The target is a HigA family addiction module antidote protein from Alphaproteobacteria, the antitoxin partner of a toxin-antitoxin pair. The binder is a nanobody (VHH).

Target sequence: MTNPLLKGIRPVHPAEILREDVLPALGRPKAEIARLMGISRQTLYDLLNERQPVTAQMALRIGKLTGTTAESWLRMQGRYDMKVAERAMADEIAKIPTLGEAA

Starting nanobody: QWQLVESGGGLVQAGGSLRLSCTASGFLLALADVAWYRQTAGNEREWVAFIYFFGSTDYAKSVKGRFTISRDNAKNTVYLQMNSLKPEDTAVYYCATSLNIFMEPGDKLYWGQGTPVTVSS

This is the structural model for those sequences.
Amino acid sequence: MTNPLLKGIRPVHPAEILREDVLPALGRPKAEIARLMGISRQTLYDLLNERQPVTAQMALRIGKLTGTTAESWLRMQGRYDMKVAERAMADEIAKIPTLGEAA
Amino acid sequence: QWQLVESGGGLVQAGGSLRLSCTASGFLLALADVAWYRQTAGNEREWVAFIYFFGSTDYAKSVKGRFTISRDNAKNTVYLQMNSLKPEDTAVYYCATSLNIFMEPGDKLYWGQGTPVTVSS
């Protein structure tokens, strides 16, 4: 059964969720979180400020730390990137034909 | 090892109230989307209510206005407050999560053992 809230949720950048919801729930200083994740404090700040996307390697670290599946973090990043690209490339994509009239 | 445990079910007169609890151990429920489902004998589990980890909620039409889902992250617990209960609310109630950040249709669900609720007329 489809949850109606899922239909209305805007694409969210993983960094926003990390900044606004996850880190506050963990309740630990950022320096400790970076150490536990095995990354530098600068890398953590770059991640939180949307200066780089959540990669597979980062999703694994986040997922382990939080007890959430790493794939769901990648899914969130991909959904966000797709919405941004759809808006930016709408005219370009409209020019591409769909092959196979019967397919 | 993680688990979900539902509690708070029982026998109640029509028009009465119950509060169900879903307590997690072994993981932070504060980071989990949680749904309540219910099941009557011989039927599939029916979705009842949903709460995102960030607090947004939704309800099945049959319970909207009567049931309220909430969370207490300090206690690692999600609640279902059931008011104005009707005999048709009689079921075993289950909480469920996917352990995914943002639960989606088709995600594998992990369930508690269920808590029975009987509403007598």
């Amino acid at each position: 059964m489809t949850n109606p809230l899922l239909k209305g949720i805007r694409p969210v950048h993983p960094a926003e969720i990390l900044r606004e919801d996850v880190l506050p729930a963990l309740g630990r200083p950022k320096a400790e979180i970076a150490r536990l994740m095995g990354i530098s404090r600068q890398t953590l700040y770059d991640l939180l400020n949307e200066r780089q996307p959540v990669t597979a390697q980062m999703a694994l670290r986040i997922g382990k730390l939080t007890g959430t599946t790493a794939e769901s973090w990648l899914r969130m990043q991909g959904r966000y990137d797709m919405k941004v690209a759809e808006r930016a490339m709408a005219d370009e994509i409209a020019k591409i034909p769909t092959l196979g009239e019967a397919a | 090892q993680w688990q979900l445990v539902e509690s708070g079910g029982g026998l109640v007169q029509a028009g009465g109230s119950l509060r169900l609890s879903c307590t997690a151990s072994g993981f932070l429920l504060a980071l989990a989307d949680v749904a309540w489902y219910r099941q009557t004998a011989g039927n599939e589990r029916e979705w009842v209510a949903f709460i995102y980890f960030f607090g947004s909620t939704d309800y099945a039409k049959s319970v909207k206005g009567r049931f309220t889902i909430s969370r207490d992250n300090a206690k690692n617990t999600v609640y279902l407050q059931m008011n104005s209960l009707k005999p048709e609310d009689t079921a075993v109630y289950y909480c469920a999560t996917s352990l995914n950040i943002f639960m989606e249709p088709g995600d594998k669900l992990y369930w508690g053992q269920g808590t029975p609720v009987t509403v007598s007329s």

The site combines the target's N-terminal stretch (M1 to L6) with a largely helical surface, where nonpolar I17, V22, W73 and M76 lie among acidic E16, E20 and D21, polar T66, T69 and S72, and basic R75 and R79. Numbering is sequential along each chain and follows no antibody scheme. Every structure and every effect on binding described here comes from computation, with no experiment behind it. Each variant is compared with the working design, the best one so far.

## Variant 1: I101->S

I101->S in CDR3 is predicted to impair binding. The isoleucine rests against target I17, S72, W73 and M76, and its backbone hydrogen-bonds to S72. With serine, the nanobody cannot be placed reliably on the target. A small polar side chain probably leaves this mostly hydrophobic patch unfilled.

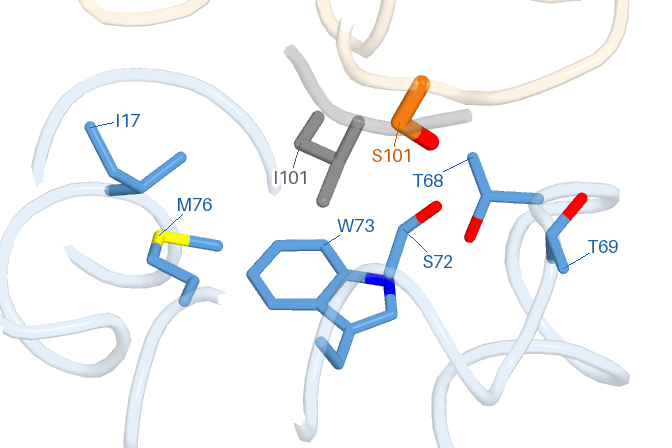
I101->S beside target I17, S72, W73 and M76, with the old side chain in gray, the new one in orange and target residues in blue. In every panel, a dashed line is a polar contact in that particular model; the discussion ignores those that don't recur across predictions.

## Variant 2: L31->Y

The predicted effect of L31->Y in CDR1 is negative. Leucine lies against target V22 and T66, whereas the tyrosine variant yields no trustworthy binding geometry. The larger, stiffer ring may fit poorly in a space that accommodates leucine.

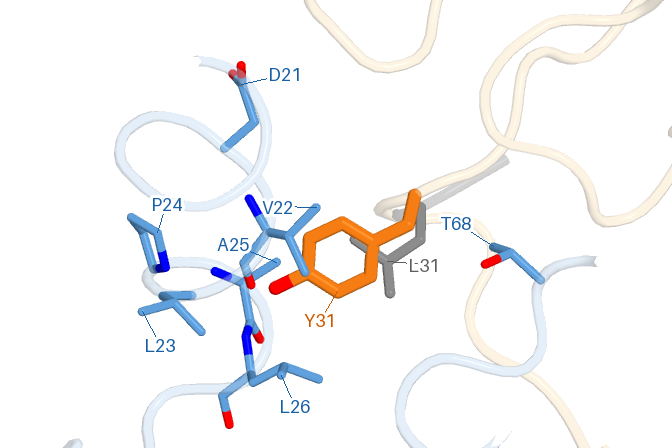
L31->Y, with the variant laid onto the earlier design's pose, near target D21, V22, A25 and L26.

## Variant 3: M103->F

M103->F in CDR3 is computed to be unfavorable. Methionine only grazes target L6, yet with phenylalanine the position of the whole nanobody becomes uncertain. So marginal a contact does not explain the result.

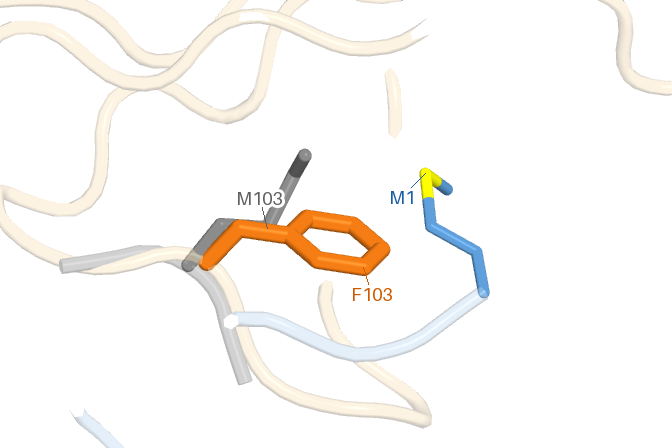
M103->F, shown with target M1.

## Variant 4: F54->H

F54->H in CDR2 is predicted to be tolerated, leaving binding about the same. Both rings merely brush target D21, so there seems to be little interaction to lose and none gained. The starting nanobody remains the working design.

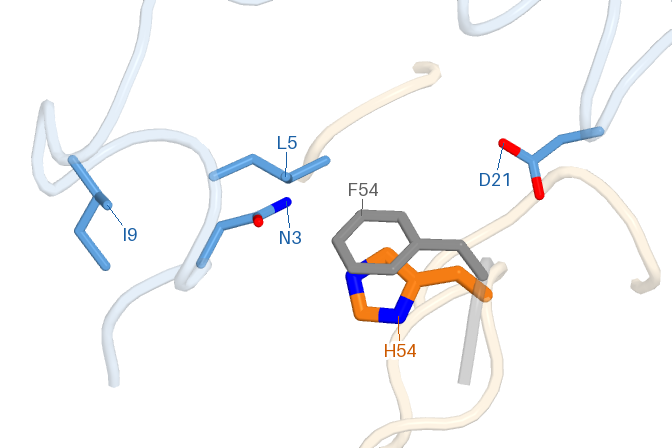
F54->H near target N3, L5, I9 and D21.

## Variant 5: F102->Y

F102->Y in CDR3 is predicted to be damaging. Phenylalanine nestles against target I9, I17 and M76, while its backbone hydrogen-bonds to R75. Tyrosine adds only a hydroxyl, but the model no longer finds a dependable pose. Burying a polar group among these nonpolar side chains is a plausible cost.

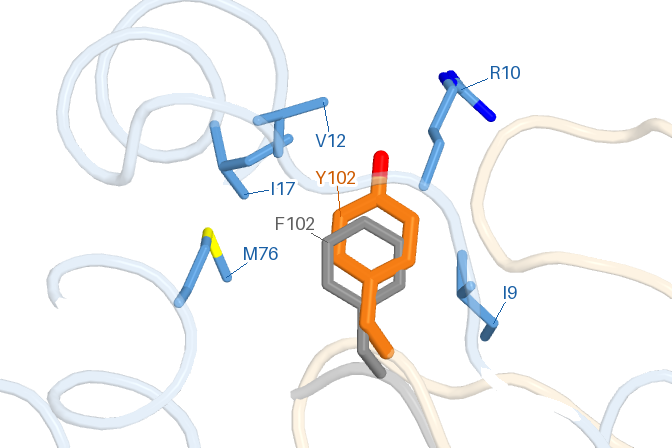
F102->Y among target I9, V12, I17 and M76.

## Variant 6: F54->R

F54->R is predicted to improve binding. Where phenylalanine hardly reaches target D21, arginine leans on it and forms salt bridges with E16, E20 and D21. Binder W47 also gains contact with target T2, and binder F50 with target L5.

Charge complementarity is the likely reason, apparently outweighing the nearby positive charge of target R10. It would also explain why the shorter, mostly neutral histidine makes no difference. R54 enters the working design.

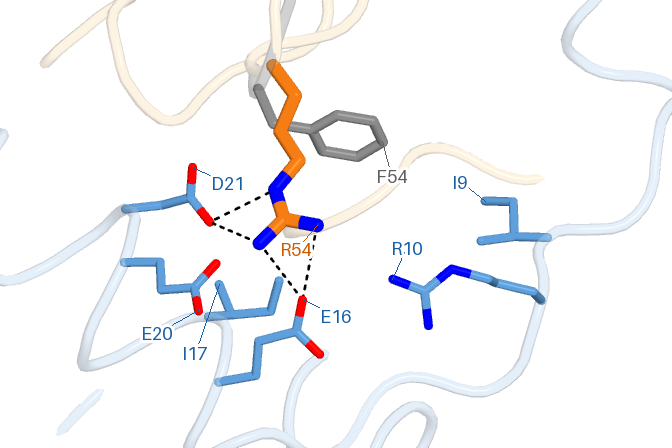
F54->R with target R10, E16, E20 and D21.

## Variant 7: D107->S

For D107->S in CDR3, the predicted effect is negative. Aspartate forms a salt bridge with target R75, while serine makes no lasting contact. R75 also loses its hydrogen bond to the backbone of binder F102 and its packing with binder E104. The aspartate may therefore hold this arginine in place for the rest of the loop.

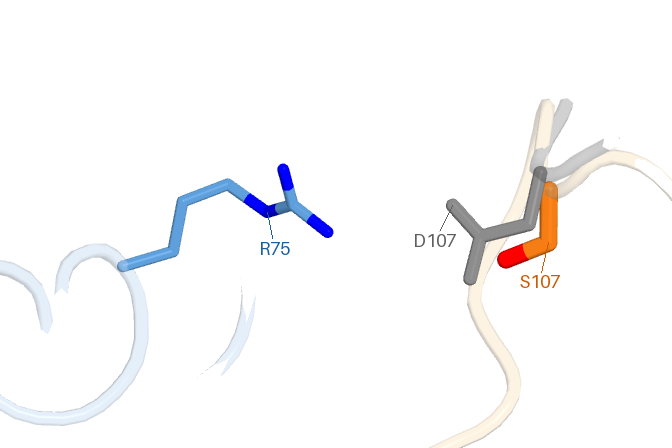
D107->S beside target R75.

## Variant 8: I101->N

I101->N is computed to be strongly unfavorable. Isoleucine's fit against target I17, S72, W73 and M76 gives way to a complex too uncertain to interpret. Asparagine is close to isoleucine in size but, like serine, is polar, which suggests that this position needs hydrophobic character as well as volume.

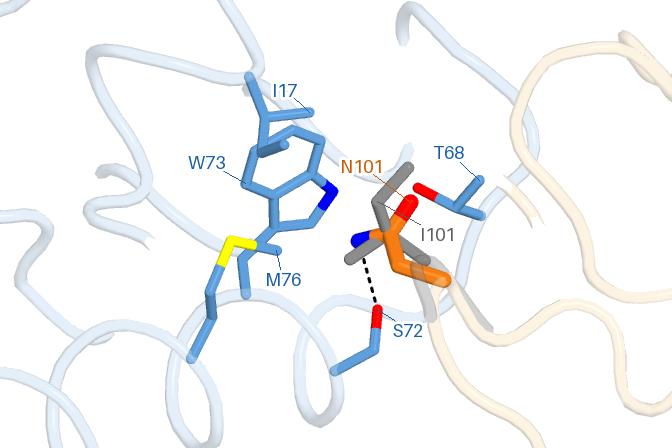
I101->N facing target I17, S72, W73 and M76.

## Variant 9: L29->F

L29->F in CDR1 is predicted to be advantageous. Neither side chain touches the target consistently, but the neighbors gain contacts: binder F27 meets target G67, and binder L28 meets target V22 and A25. Meanwhile, binder R54 moves away from target R10 and stops packing against D21, and binder I101 loses target I17.

The benefit seems indirect, perhaps arising from a change in the shape of CDR1. The working design now carries L29->F + F54->R.

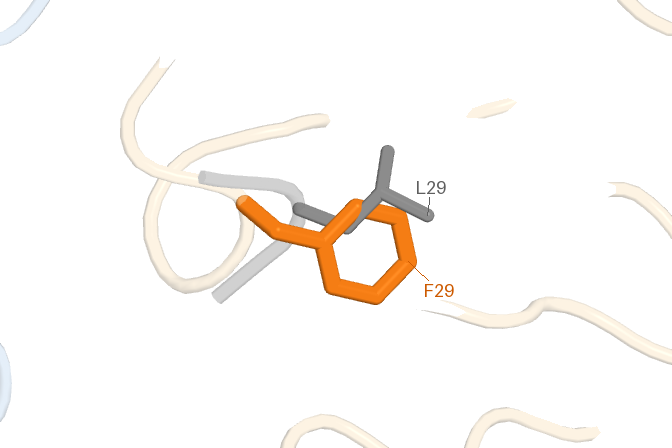
L29->F, with no target residue close enough to be drawn.

## Variant 10: N100->E

N100->E in CDR3 is predicted to impair binding. Asparagine hydrogen-bonds to target T69 and sits against S72. Glutamate keeps these interactions, adding packing with T69 and a salt bridge with R75, so the contacts do not account for the loss. One possibility is that more negative charge is costly around an arginine already paired with binder E104 and D107.

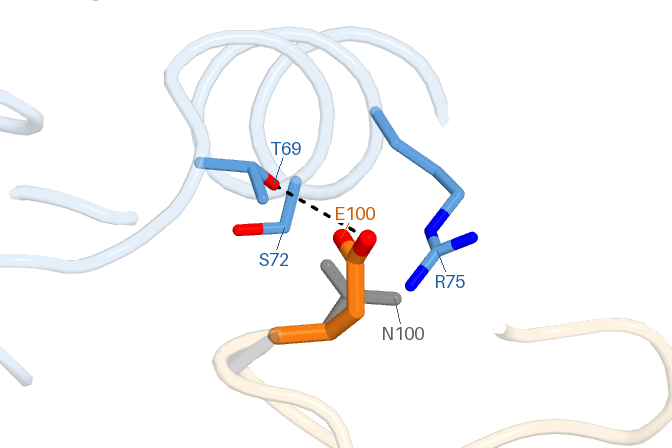
N100->E next to target T69, S72 and R75.

## Variant 11: I101->L

The predicted effect of I101->L is negative. Leucine retains contact with target W73 and M76 and the backbone hydrogen bond to S72. It adds a backbone hydrogen bond to R75 but no longer fits against S72. Since the two side chains match in size and are both nonpolar, isoleucine's branching close to the backbone appears to matter too.

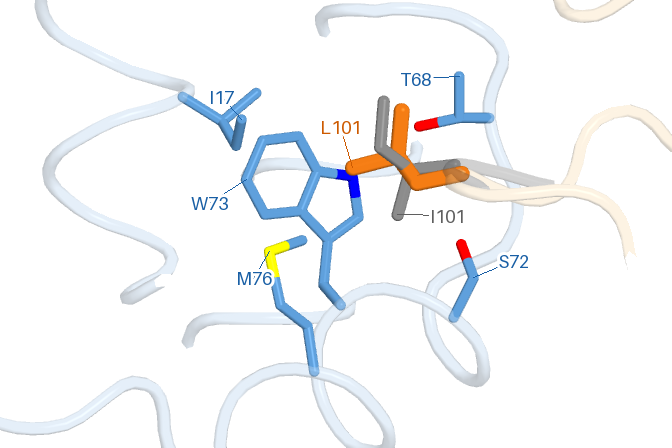
I101->L amid target I17, S72, W73 and M76.

## Variant 12: A30->Y

A30->Y in CDR1 is computed to be unfavorable. Tyrosine settles on target A25, which alanine only skims, and binder D33 gains contact with target L5. However, binder F27 parts from target G67, and binder L28 from target V22 and L26. The ring seems to win its own contact by displacing more useful ones along the loop.

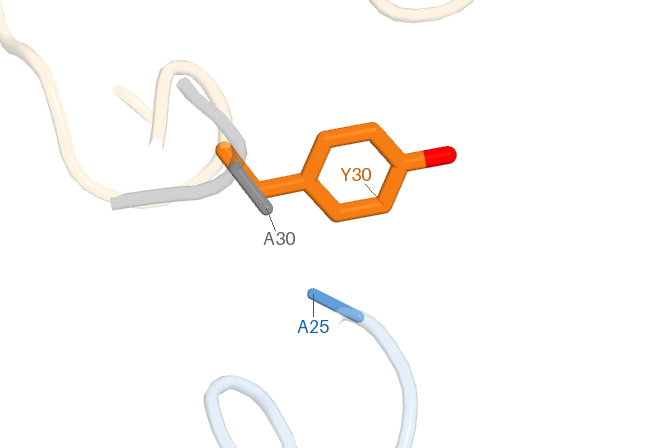
A30->Y beside target A25.

## Variant 13: L31->T

L31->T is predicted to be damaging. In the working design, leucine spans target V22, T66 and T68, while threonine gives these up and touches only D21. It is probably too short and too polar to cover the surface offered by the target's valine and threonine methyl groups.

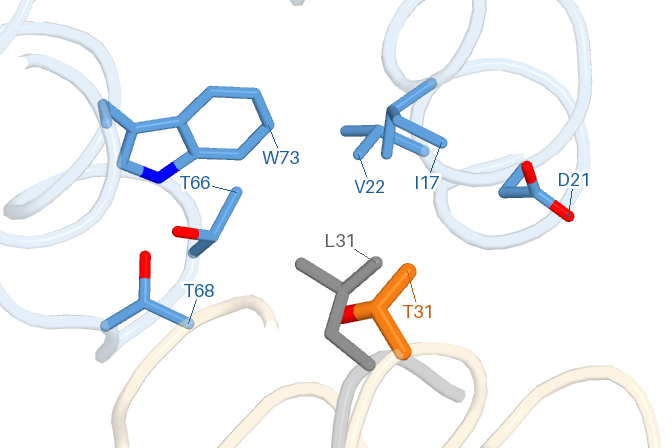
L31->T with target D21, V22, T66 and T68.

## Variant 14: F50->I

F50->I in CDR2 is computed to be favorable. Phenylalanine contacts target L5, whereas isoleucine lies against M1. Binder F53 takes up contact with target L5, binder Y52 meets target T2, and binder D33 gains a hydrogen bond to target N3.

The smaller side chain may let the target's N-terminal stretch settle more closely across the nanobody. The working design becomes L29->F + F50->I + F54->R.

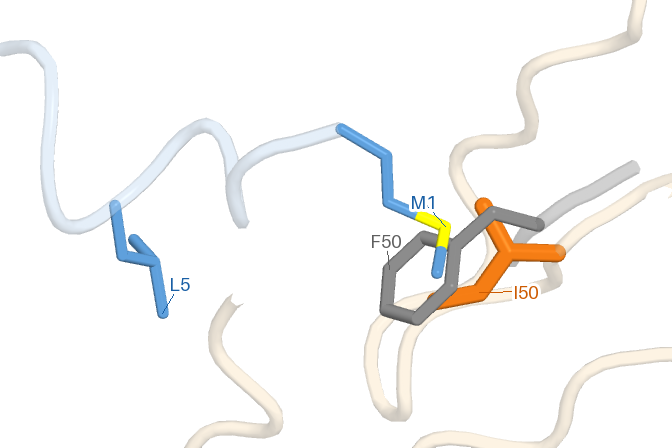
F50->I near target M1 and L5.

## Variant 15: Y52->G

Y52->G in CDR2 is predicted to impair binding. Tyrosine lies along target T2, N3 and P4 and hydrogen-bonds to the T2 backbone, while glycine has only a glancing contact with L5. Binder R54, I101 and F102 also lose their contacts with target L5, I17 and N3, respectively.

A salt bridge from binder R54 to target E20 and a backbone hydrogen bond from binder M103 to target N3 appear but do not compensate. The ring likely serves as a platform for the target's N-terminus.

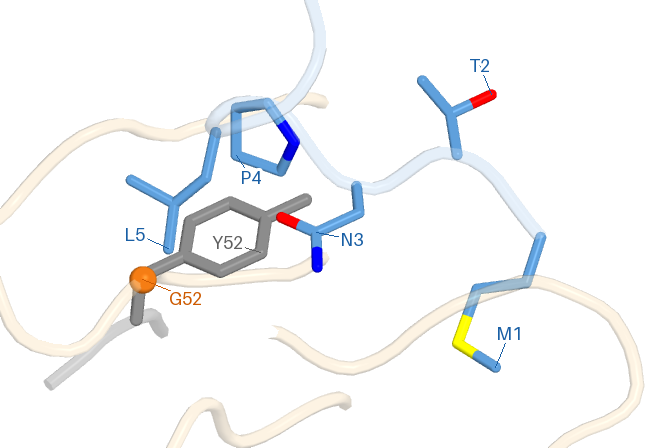
Y52->G alongside target M1 through L5.

## Variant 16: L28->P

L28->P in CDR1 has a negative predicted effect. Leucine contacts target V22, A25, L26 and T66, and its backbone hydrogen-bonds to that of T66. Proline touches only G67. Binder F27, L31 and D33 also lose their links to target G67, T68 and N3, respectively, although binder R54 and D58 gain contacts.

Proline has less reach, lacks a backbone NH and restricts loop geometry, any of which could undo leucine's fit.

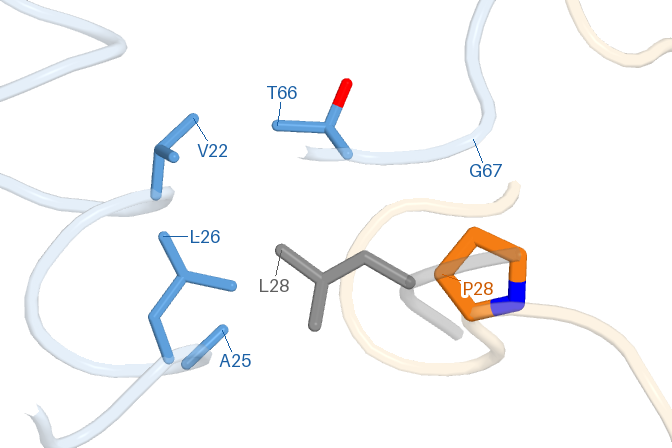
L28->P near target V22, A25, L26, T66 and G67.

## Variant 17: L31->Y

L31->Y, applied to the current working design, is predicted to be severely damaging. Leucine contacts target D21, V22, T66 and T68. Tyrosine trades D21 for A25 and hydrogen-bonds to the T66 backbone, but the nanobody shifts. Binder L28 loses its packing with target V22 and T66 and its backbone hydrogen bond, while binder W47, Y52 and R54 pick up contacts.

The ring appears to crowd L28 out. Together with the earlier tyrosine and threonine variants, this points to a medium-sized aliphatic side chain at position 31.

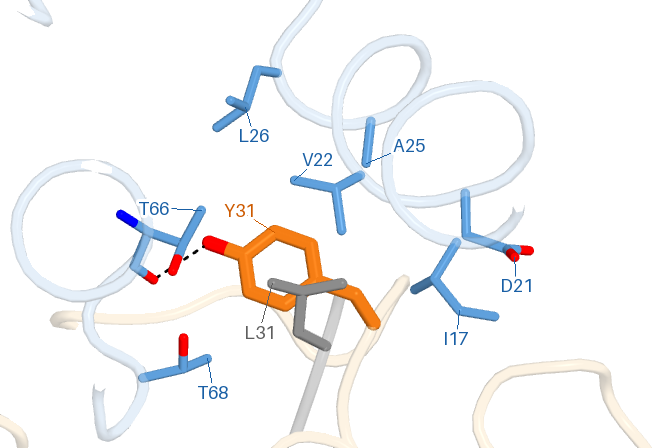
L31->Y among target D21, V22, A25, T66 and T68.

## Variant 18: S98->I

For S98->I in CDR3, the predicted effect is strongly negative. Serine makes only faint contact with target T69, and isoleucine equally faint contact with L5, but the nanobody changes position. Binder W47 and I50 gain contacts around target P4, while binder L31 loses target D21 and T68, and binder D33 loses its hydrogen bond to target N3. Extra bulk at the base of CDR3 may disturb how the loops sit together.

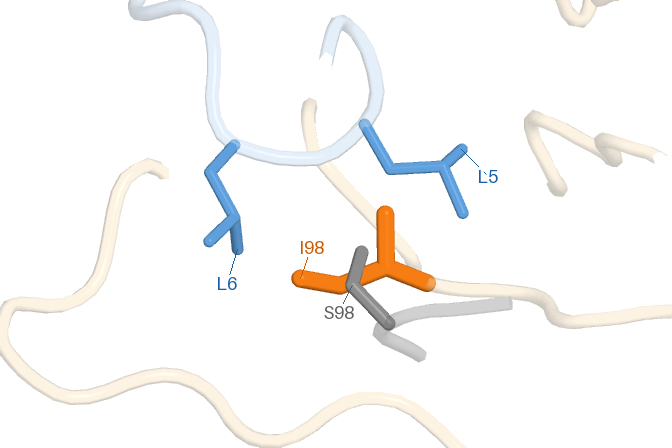
S98->I, with the old binder laid onto the new pose, near target L5 and L6.

## The final design

The best design overall carries L29->F + F50->I + F54->R. It is predicted to bind far better than the starting nanobody, and its interface is modelled with confidence.

Final sequence: QWQLVESGGGLVQAGGSLRLSCTASGFLFALADVAWYRQTAGNEREWVAIIYFRGSTDYAKSVKGRFTISRDNAKNTVYLQMNSLKPEDTAVYYCATSLNIFMEPGDKLYWGQGTPVTVSS

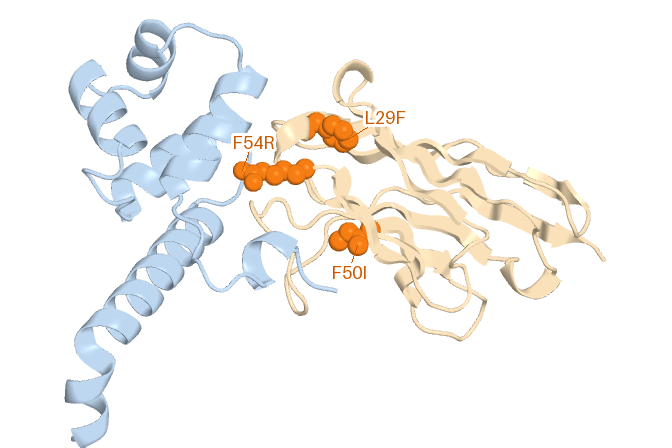
The whole final complex, with the target in pale blue, the binder in pale orange and the side chains that differ from the start (F29, I50 and R54) as orange spheres.

## What this target wants from a binder

The predictions favor a closely fitted hydrophobic center in CDR3, with isoleucine at 101 against target I17, W73 and M76, and phenylalanine at 102 against target L5, L6, I17 and M76. Around it, they favor complementary charges: binder R54 toward target E16 and D21, and binder D107 toward target R75. Binder E104, which no variant tests, pairs with target R75 and R79, while neutral N100 and the L99 backbone on the binder hydrogen-bond to target T69.

In CDR1, leucines are preferred at 28 and 31 to cover target V22 and T66, with the backbone of 28 free to hydrogen-bond. Phenylalanine at 29 seems to help indirectly. In CDR2, isoleucine at 50 and tyrosine at 52 are favored for holding the target's N-terminal stretch.

The predictions argue against polar or differently branched residues at binder position 101, a hydroxyl on the ring at 102, glutamate at 100, proline at 28, threonine at 31, and removal of the ring at 52 or the charge at 107. They also disfavor the bulkier side chains tried at 30, 31, 98 and 103. At 30 and 31 in particular, a new contact appears to be a poor trade when it pulls binder L28 away from the target.